Student: The target is a TY-Chap domain-containing protein from Nocardia: MDTLGTLVERTLERTLVGYDRRAVIASVDTPSQYVQWRTFGRSEIPDGLSVEVSDPGRLSRTRWWRRRAEDGALPALPLTEDQVATLAHLGFRRGRPGYRCDVAVATTDHDQVADLLVIVLQDVLDVTHPVQVTVEVF

The starting minibinder is: NKLKKKKRQKKLIKIFYKFKKEILKEAEPYLTEEQQKELKDKAEKELKKIKNDKDLTQMRFDHYAQDVVYFYEDMLEENGLDDYDDYQ

Co-folded model of the target and the binder:
């Protein structure tokens, strides 16, 4: 069984091979709870990652999304003040509709990026084990 | 397996066309004509990604559609309309 750290490291490596790549790590039970990142830059080695942590209480309320949520999806709870404070401590800022942090990959050790992602999963989303999440890289 | 994935992709493409129509209509009272064109172009860009994604899942589809919604909401913020409920 892989650890959460191993899962994150492998997923990060799969995205760092090019720009405009994306990973989503989402809760199995509540897919609206996720961390996502996108690579950006102009070369085959990306300049950085844009990391987003969902805030289910502030996800889009367009009529289309609202109807999908009402079709029996598990209730999504907003982030608590303590969770938001943790994100702020980690360098995230509020952006519509969630929290965002840009990380410069060229100047940041990949292990430090992986550690940040693990901390977010564990301390904000209460994800401690790979069986709790699904992963997409696309 | 490949046939099943192709049927799912075709179904989700139809759903995305419906979504595009609905979000553009929702946007009309809040966006300028230029912004509406930009939103339409963004939706077409995401549609191309959906059409080219041979491993399309519901999660990937939701995130492609979500990118259009976030793009729209960023424009609302540019126009000073930060809370979606304020338009109702």
């Amino acid at each position: 069984m892989d650890t959460l750290g191993t899962l994150v490291e492998r997923t990060l490596e799969r995205t760092l091979v090019g720009y405009d790549r994306r990973a989503v790590i989402a809760s199995v039970d509540t897919p609206s709870q996720y961390v996502q990142w996108r690579t950006f830059g102009r070369s085959e080695i990306p300049d950085g990652l844009s990391v987003e942590v969902s805030d289910p209480g502030r996800l889009s309320r367009t009529r289309w999304w609202r109807r999908r949520a009402e079709d029996g999806a598990l209730p999504a709870l907003p982030l608590t003040e303590d969770q938001v404070a943790t994100l702020a401590h980690l360098g995230f800022r509020r952006g519509r509709p969630g929290y965002r942090c840009d990380v410069a990959v060229a100047t940041t050790d990949h292990d430090q990026v992986a550690d940040l992602l693990v901390i977010v999963l564990q301390d904000v989303l209460d994800v401690t084990h790979p069986v709790q999440v699904t992963v997409e890289v696309f | 397996n490949k046939l099943k994935k192709k049927k799912r992709q075709k179904k989700l493409i139809k759903i995305f066309y419906k979504f595009k129509k609905e979000i553009l209509k929702e946007a009309e009272p809040y966006l300028t004509e230029e912004q509406q064109k930009e939103l339409k172009d963004k939706a077409e860009k995401e549609l191309k990604k959906i059409k080219n994604d041979k491993d399309l899942t519901q999660m990937r589809f939701d995130h492609y559609a979500q990118d259009v919604v976030y793009f729209y909401e960023d424009m609302l913020e540019e126009n000073g309309l930060d809370d979606y409920d304020d338009y109702q």

Tutor: All structures here are computed, and every verdict on binding is a prediction drawn from a modelled interface rather than a measurement.

Student: The first step mutates the binder with p.Glu26Asp + p.Tyr84Leu. Glu26 grazes target Thr62 and Arg63, and Tyr84 rests on target Arg61. What happens?

Tutor: The pair is predicted to be harmless, and the starting design remains the parent, our best so far. Both new residues only brush those partners, suggesting Tyr84's packing contributes little.

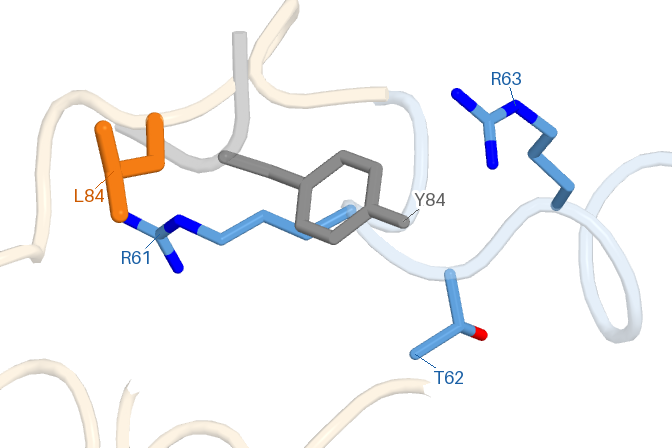
Binder p.Tyr84Leu near target Arg61, Thr62 and Arg63, with the old side chain gray, the new one orange and the target's residues blue. Here and below, any dashes link polar atoms that lie close in one sampled model; a bond that most other predictions lack is treated as absent in the text.

Student: What about p.Asp62Thr + p.Glu73Asn + p.Asp74Pro? Asp62 contacts target Trp65 and Arg68, Glu73 meets target Ser60 and Arg96, and Asp74 skims Arg96.

Tutor: Computed binding goes down, with no reliable pose. Losing Asp62's salt bridge to Arg68 could matter, as could proline straining helix 3.

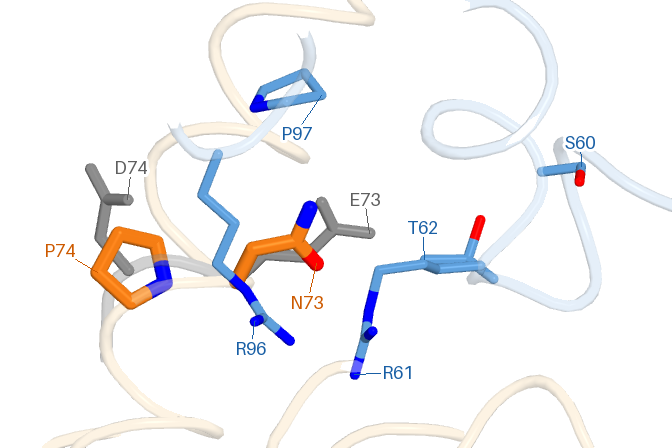
Binder p.Glu73Asn + p.Asp74Pro near target Ser60, Arg96 and Pro97.

Student: Next is p.Arg60Phe + p.Tyr64Trp. Both old residues lie against target Phe138, and Arg60 forms a salt bridge with target Glu136.

Tutor: The predicted effect is strongly negative, and the binder's placement becomes uncertain. Phenylalanine cannot pair with Glu136, and tryptophan may crowd the site.

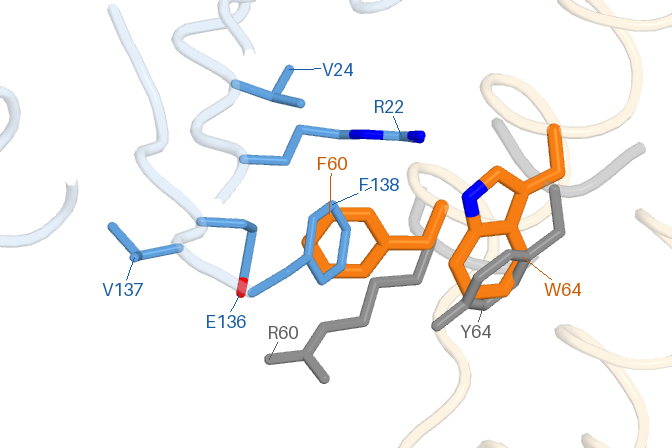
Binder p.Arg60Phe + p.Tyr64Trp near target Glu136 and Phe138.

Student: And p.Asp62Thr + p.Ala65Ile? Asp62 pairs with target Arg68, while Ala65 just reaches target Trp65.

Tutor: This is predicted to be harmful, leaving no trustworthy pose. Suspicion falls on Asp62's lost charge again, though two β-branched residues could also weaken the helix.

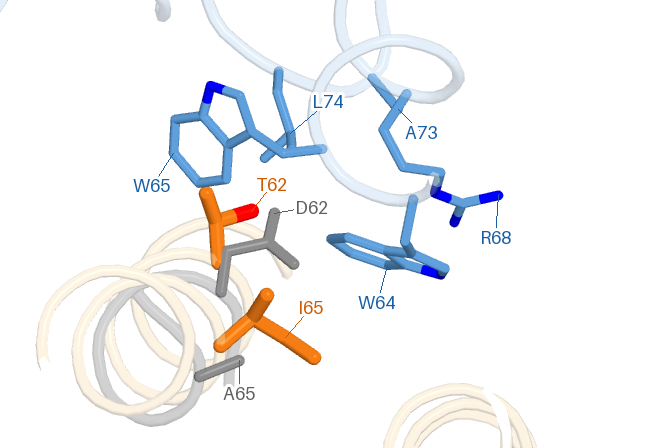
Binder p.Asp62Thr + p.Ala65Ile near target Trp64, Trp65 and Arg68.

Student: In p.Phe61Gly + p.Glu73Asp, Phe61 has no consistent partner, and Glu73 hydrogen-bonds to target Ser60 and leans on Arg96. How does that fare?

Tutor: Computed binding goes down. Asp73 makes a salt bridge with target Arg96 and helix 1 gains packing on target Trp64, but the binder shifts and loses contacts with target Glu136. Glycine may also loosen helix 3.

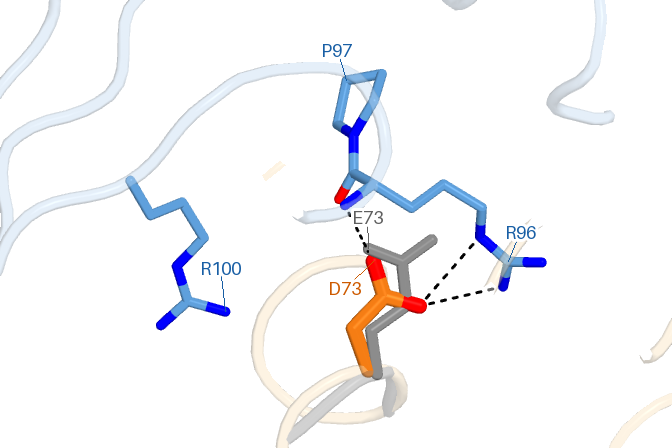
Binder p.Glu73Asp near target Arg96, Pro97 and Arg100, with the old binder laid onto the new pose.

Student: Consider p.Glu22Asp + p.Arg60Glu + p.Val69Ala. Glu22 brushes target Trp64, Arg60 pairs with target Glu136, and Val69 sits on target Thr62.

Tutor: Computed binding goes down sharply, and no dependable pose emerges. Repulsion between Glu60 and target Glu136 is a plausible cause.

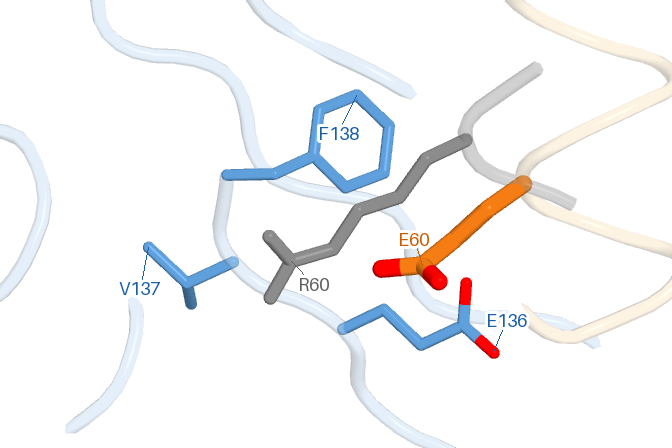
Binder p.Arg60Glu near target Glu136, Val137 and Phe138.

Student: How about p.Ile15Tyr + p.Arg60Tyr? Ile15 makes no lasting contact, whereas Arg60 engages target Glu136 and Phe138.

Tutor: It is predicted to be very harmful, with the pose unresolved. Tyrosine can pack and hydrogen-bond, but probably cannot stand in for arginine's charge.

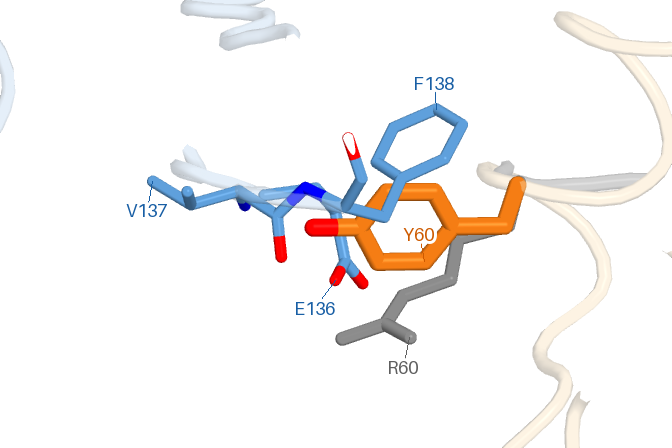
Binder p.Arg60Tyr near target Glu136 and Phe138, with the variant laid onto the earlier design's pose.

Student: Now p.Thr57Arg + p.Tyr70Phe + p.Asp83Gly. Thr57 hydrogen-bonds to target Glu136, Tyr70 to target Tyr34 while touching Pro97, and Asp83 grazes target Arg96.

Tutor: The predicted effect is negative. In a shifted pose, Arg57 pairs with Glu136, Phe70 lies against target Trp65 and Pro97, and Gly83 makes a backbone hydrogen bond with target Arg61. The Tyr34 bond is lost, but the contacts don't clearly explain the decline.

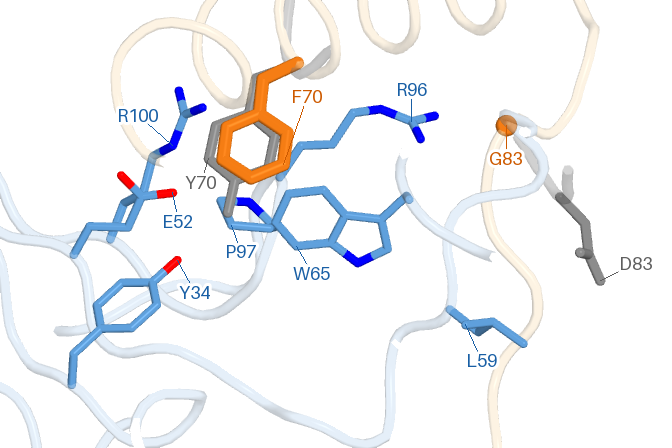
Binder p.Tyr70Phe + p.Asp83Gly near target Tyr34, Trp65 and Pro97.

Student: What of p.Arg60Asn + p.Glu77Gln + p.Tyr84His? Arg60 holds target Glu136, Glu77 skims target Arg96, and Tyr84 rests on target Arg61.

Tutor: Computed binding goes down steeply, without a credible pose. Asparagine is short and neutral, so it cannot supply the salt bridge.

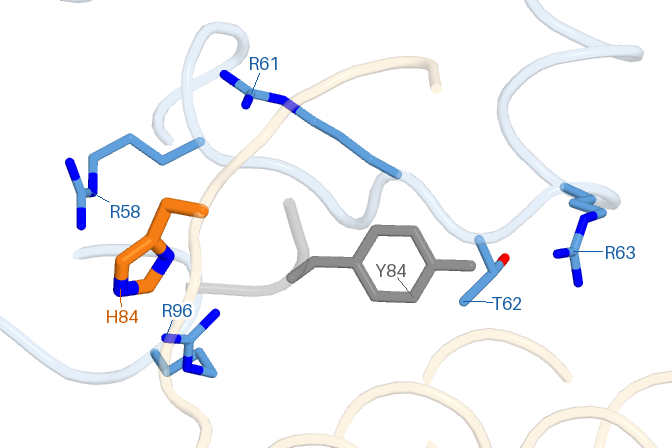
Binder p.Tyr84His near target Arg58, Arg61 and Arg63, with the variant laid onto the earlier design's pose.

Student: And p.Arg60Asn + p.Tyr84Phe, leaving Glu77 alone? These again replace partners of target Glu136 and Arg61.

Tutor: The predicted effect is again strongly negative, the pose again uncertain. Since position 84 tolerated leucine, Arg60's loss is the likelier cause.

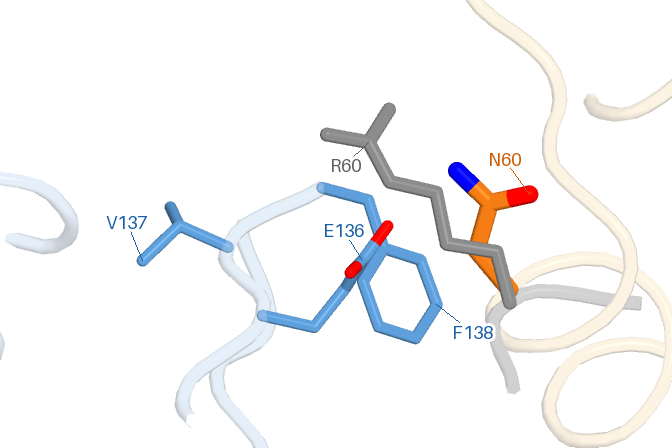
Binder p.Arg60Asn near target Glu136, Val137 and Phe138.

Student: Take p.His63Tyr + p.Tyr70Glu. His63 contacts target Val24, Tyr34 and Gln36, and Tyr70 contacts target Tyr34 and Pro97.

Tutor: The predicted effect is neutral, so the parent stays. The binder shifts, and Tyr63 spreads onto target Arg22 and Phe138 too. Glu70 sits near the like-charged target Glu52, and some Glu136 contacts vanish, so gains and losses may cancel.

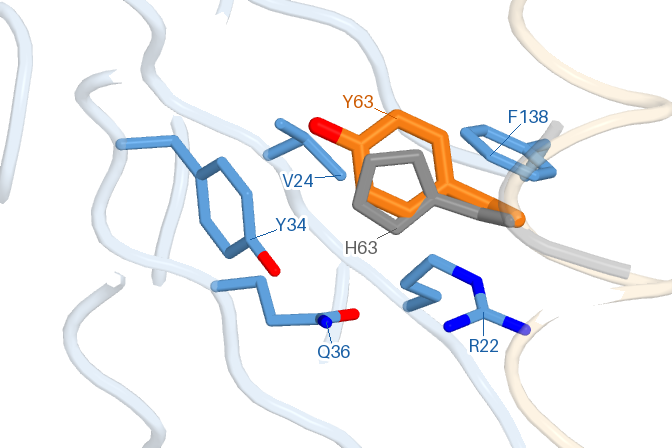
Binder p.His63Tyr near target Arg22, Val24, Tyr34, Gln36 and Phe138.

Student: Then p.Arg60Glu + p.Asp62Asn, where the old residues form salt bridges with target Glu136 and Arg68, respectively?

Tutor: That is predicted to be severely harmful, and the model settles on no clear pose. Reversing one charge and removing the other presumably undoes both bridges.

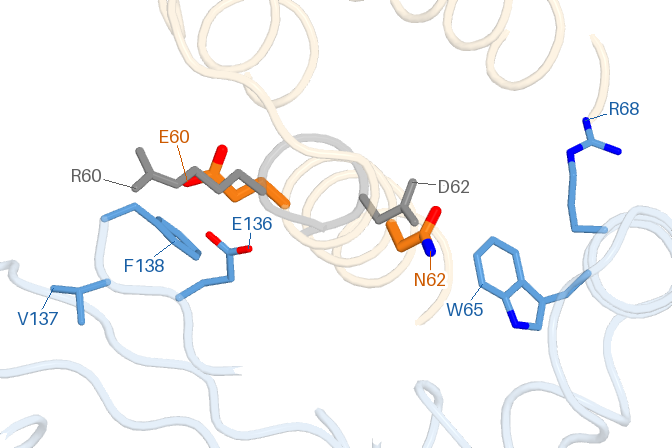
Binder p.Arg60Glu + p.Asp62Asn near target Trp65, Arg68 and Glu136.

Student: What about p.Glu73Leu + p.Tyr87Leu? Glu73 meets target Ser60 and Arg96, and Tyr87 has no regular partner.

Tutor: Computed binding goes up, and this becomes the parent. The binder repositions, with Leu73 against target Arg58 and Arg61, and binder Ile15 and Glu22 against target Trp64. Leucine probably suits the arginines' hydrocarbon stems. Leu87 finds no steady partner here, though its contribution isn't isolated.

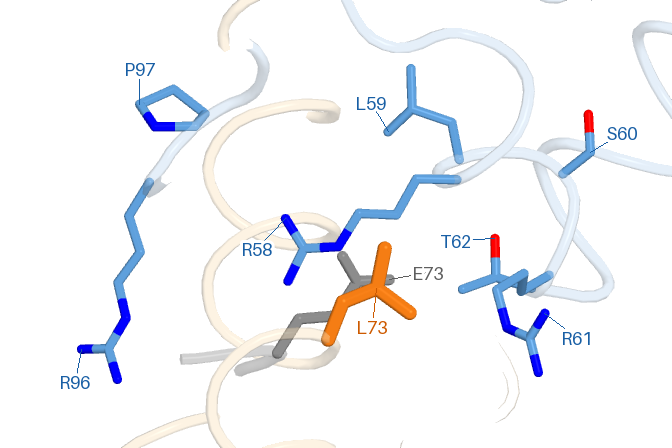
Binder p.Glu73Leu near target Arg58, Ser60, Arg61 and Arg96.

Student: On that parent comes p.Gln58Leu + p.Val69Ala + p.Tyr84Arg. Gln58 grazes target Arg68, Val69 contacts target Leu59, Thr62 and Trp65, and Tyr84 now only brushes target Arg61.

Tutor: The trio is predicted to be helpful and is carried forward. Leu58 has no stable contact, and Arg84 merely skims Arg61. Ala69 keeps Trp65, while binder Phe19 gains Trp65 and Leu73 gains Leu59. Alanine may let the surfaces settle closer, though its earlier appearance alongside p.Arg60Glu gives no independent check.

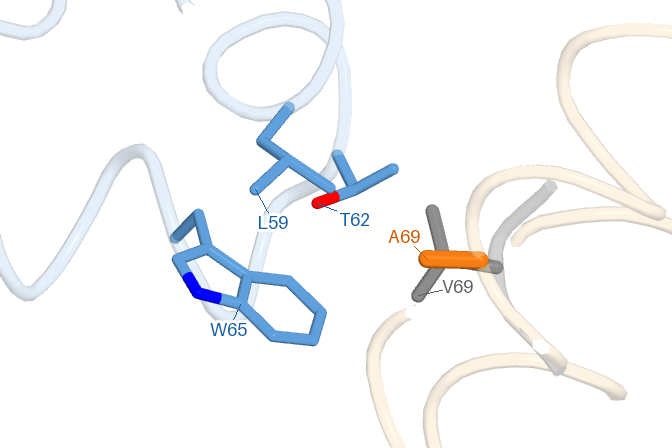
Binder p.Val69Ala near target Leu59, Thr62 and Trp65.

Student: Next, p.Glu26Asn + p.Leu73Glu. Glu26 now lies on target Thr62 and Arg63, hydrogen-bonding to the latter's backbone, and Leu73 contacts target Arg58, Leu59 and Thr62.

Tutor: Computed binding goes down a long way. Asn26 loses its hold, Glu73 turns to target Arg96, and the shifted binder gives up contacts with target Trp65, Arg67 and Val24. This fits a preference for nonpolar packing at 73, although Asn26 may share the blame.

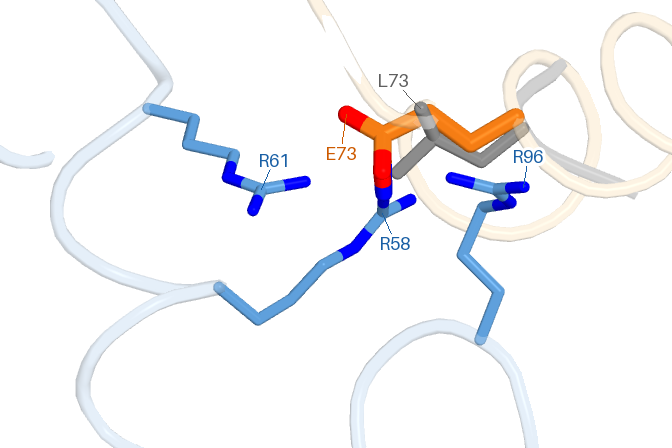
Binder p.Leu73Glu near target Arg58, Arg61 and Arg96, with the old binder laid onto the new pose.

Student: How does p.Met59Phe + p.Arg84Glu do? Met59 lies against target Val24 and Glu136, and Arg84 skims target Arg61.

Tutor: The predicted effect is positive, giving a new parent. Phe59 keeps both partners and adds target Ala26, probably covering those strands more fully. Glu84 only grazes target Ser60 and Arg61, but an acid may suit that basic neighborhood. Binder Thr57 loses its hydrogen bond to Glu136.

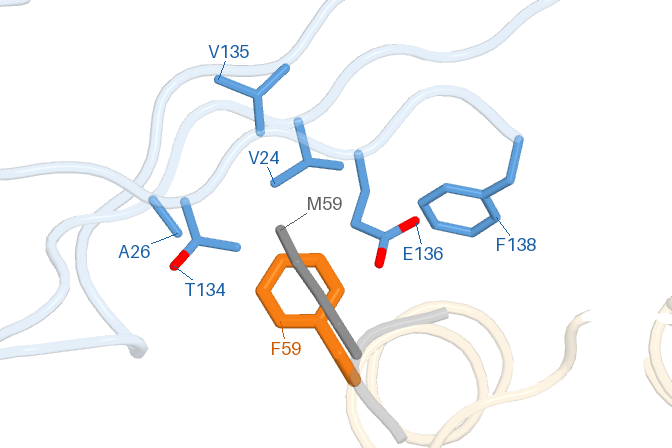
Binder p.Met59Phe near target Val24, Ala26 and Glu136.

Student: And p.Asp67Val + p.Leu73Ile? Asp67 forms salt bridges with target Arg22 and Arg38, while Leu73 contacts target Arg58, Arg61 and Thr62.

Tutor: This is predicted to be highly harmful, so the parent stands. Ile73 keeps all three partners but Val67 has none, pointing to the lost salt bridges as the likelier cause.

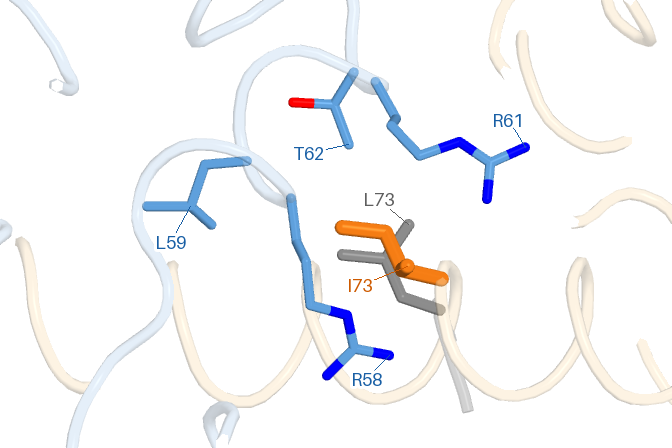
Binder p.Leu73Ile near target Arg58, Arg61 and Thr62.

Student: Which design is best overall?

Tutor: The one carrying p.Gln58Leu + p.Met59Phe + p.Val69Ala + p.Glu73Leu + p.Tyr84Glu + p.Tyr87Leu. Its predicted binding is far better than the start's, and its interface is confidently modelled: NKLKKKKRQKKLIKIFYKFKKEILKEAEPYLTEEQQKELKDKAEKELKKIKNDKDLTLFRFDHYAQDVAYFYLDMLEENGLDDEDDLQ

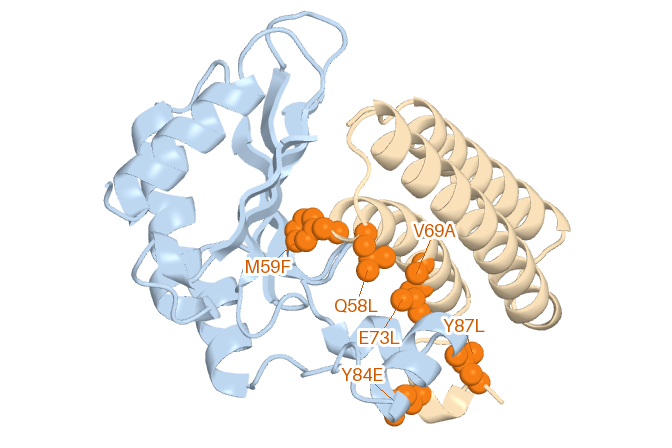
The whole final complex, with the target pale blue, the binder pale orange and side chains differing from the start as orange spheres.

Student: So what does this target want from a binder?

Tutor: The predictions favor a helix 3 that matches the target's charges: Arg60 for target Glu136, Asp62 for Arg68, and Asp67 for Arg22 and Arg38. Binder Asp74 and Glu77 add salt bridges to the target's Arg58, Arg94 and Arg96 cluster.

For packing, they favor aromatic side chains at binder 59 and 63 over target Val24, a small residue at 69 against target Trp65, and leucine at 73 beside target Arg58, Arg61 and Thr62. From helix 1, Ile15 and Phe19 cover target Trp64, while Glu22 and Glu26 engage target Arg63. Binder position 84 appears tolerant.

Mutations always came in groups, so individual credit is inferred. Still, the predictions argue against replacing Arg60 above all, and also against removing the acids at 62 or 67, making 73 polar, or putting proline or glycine in helix 3.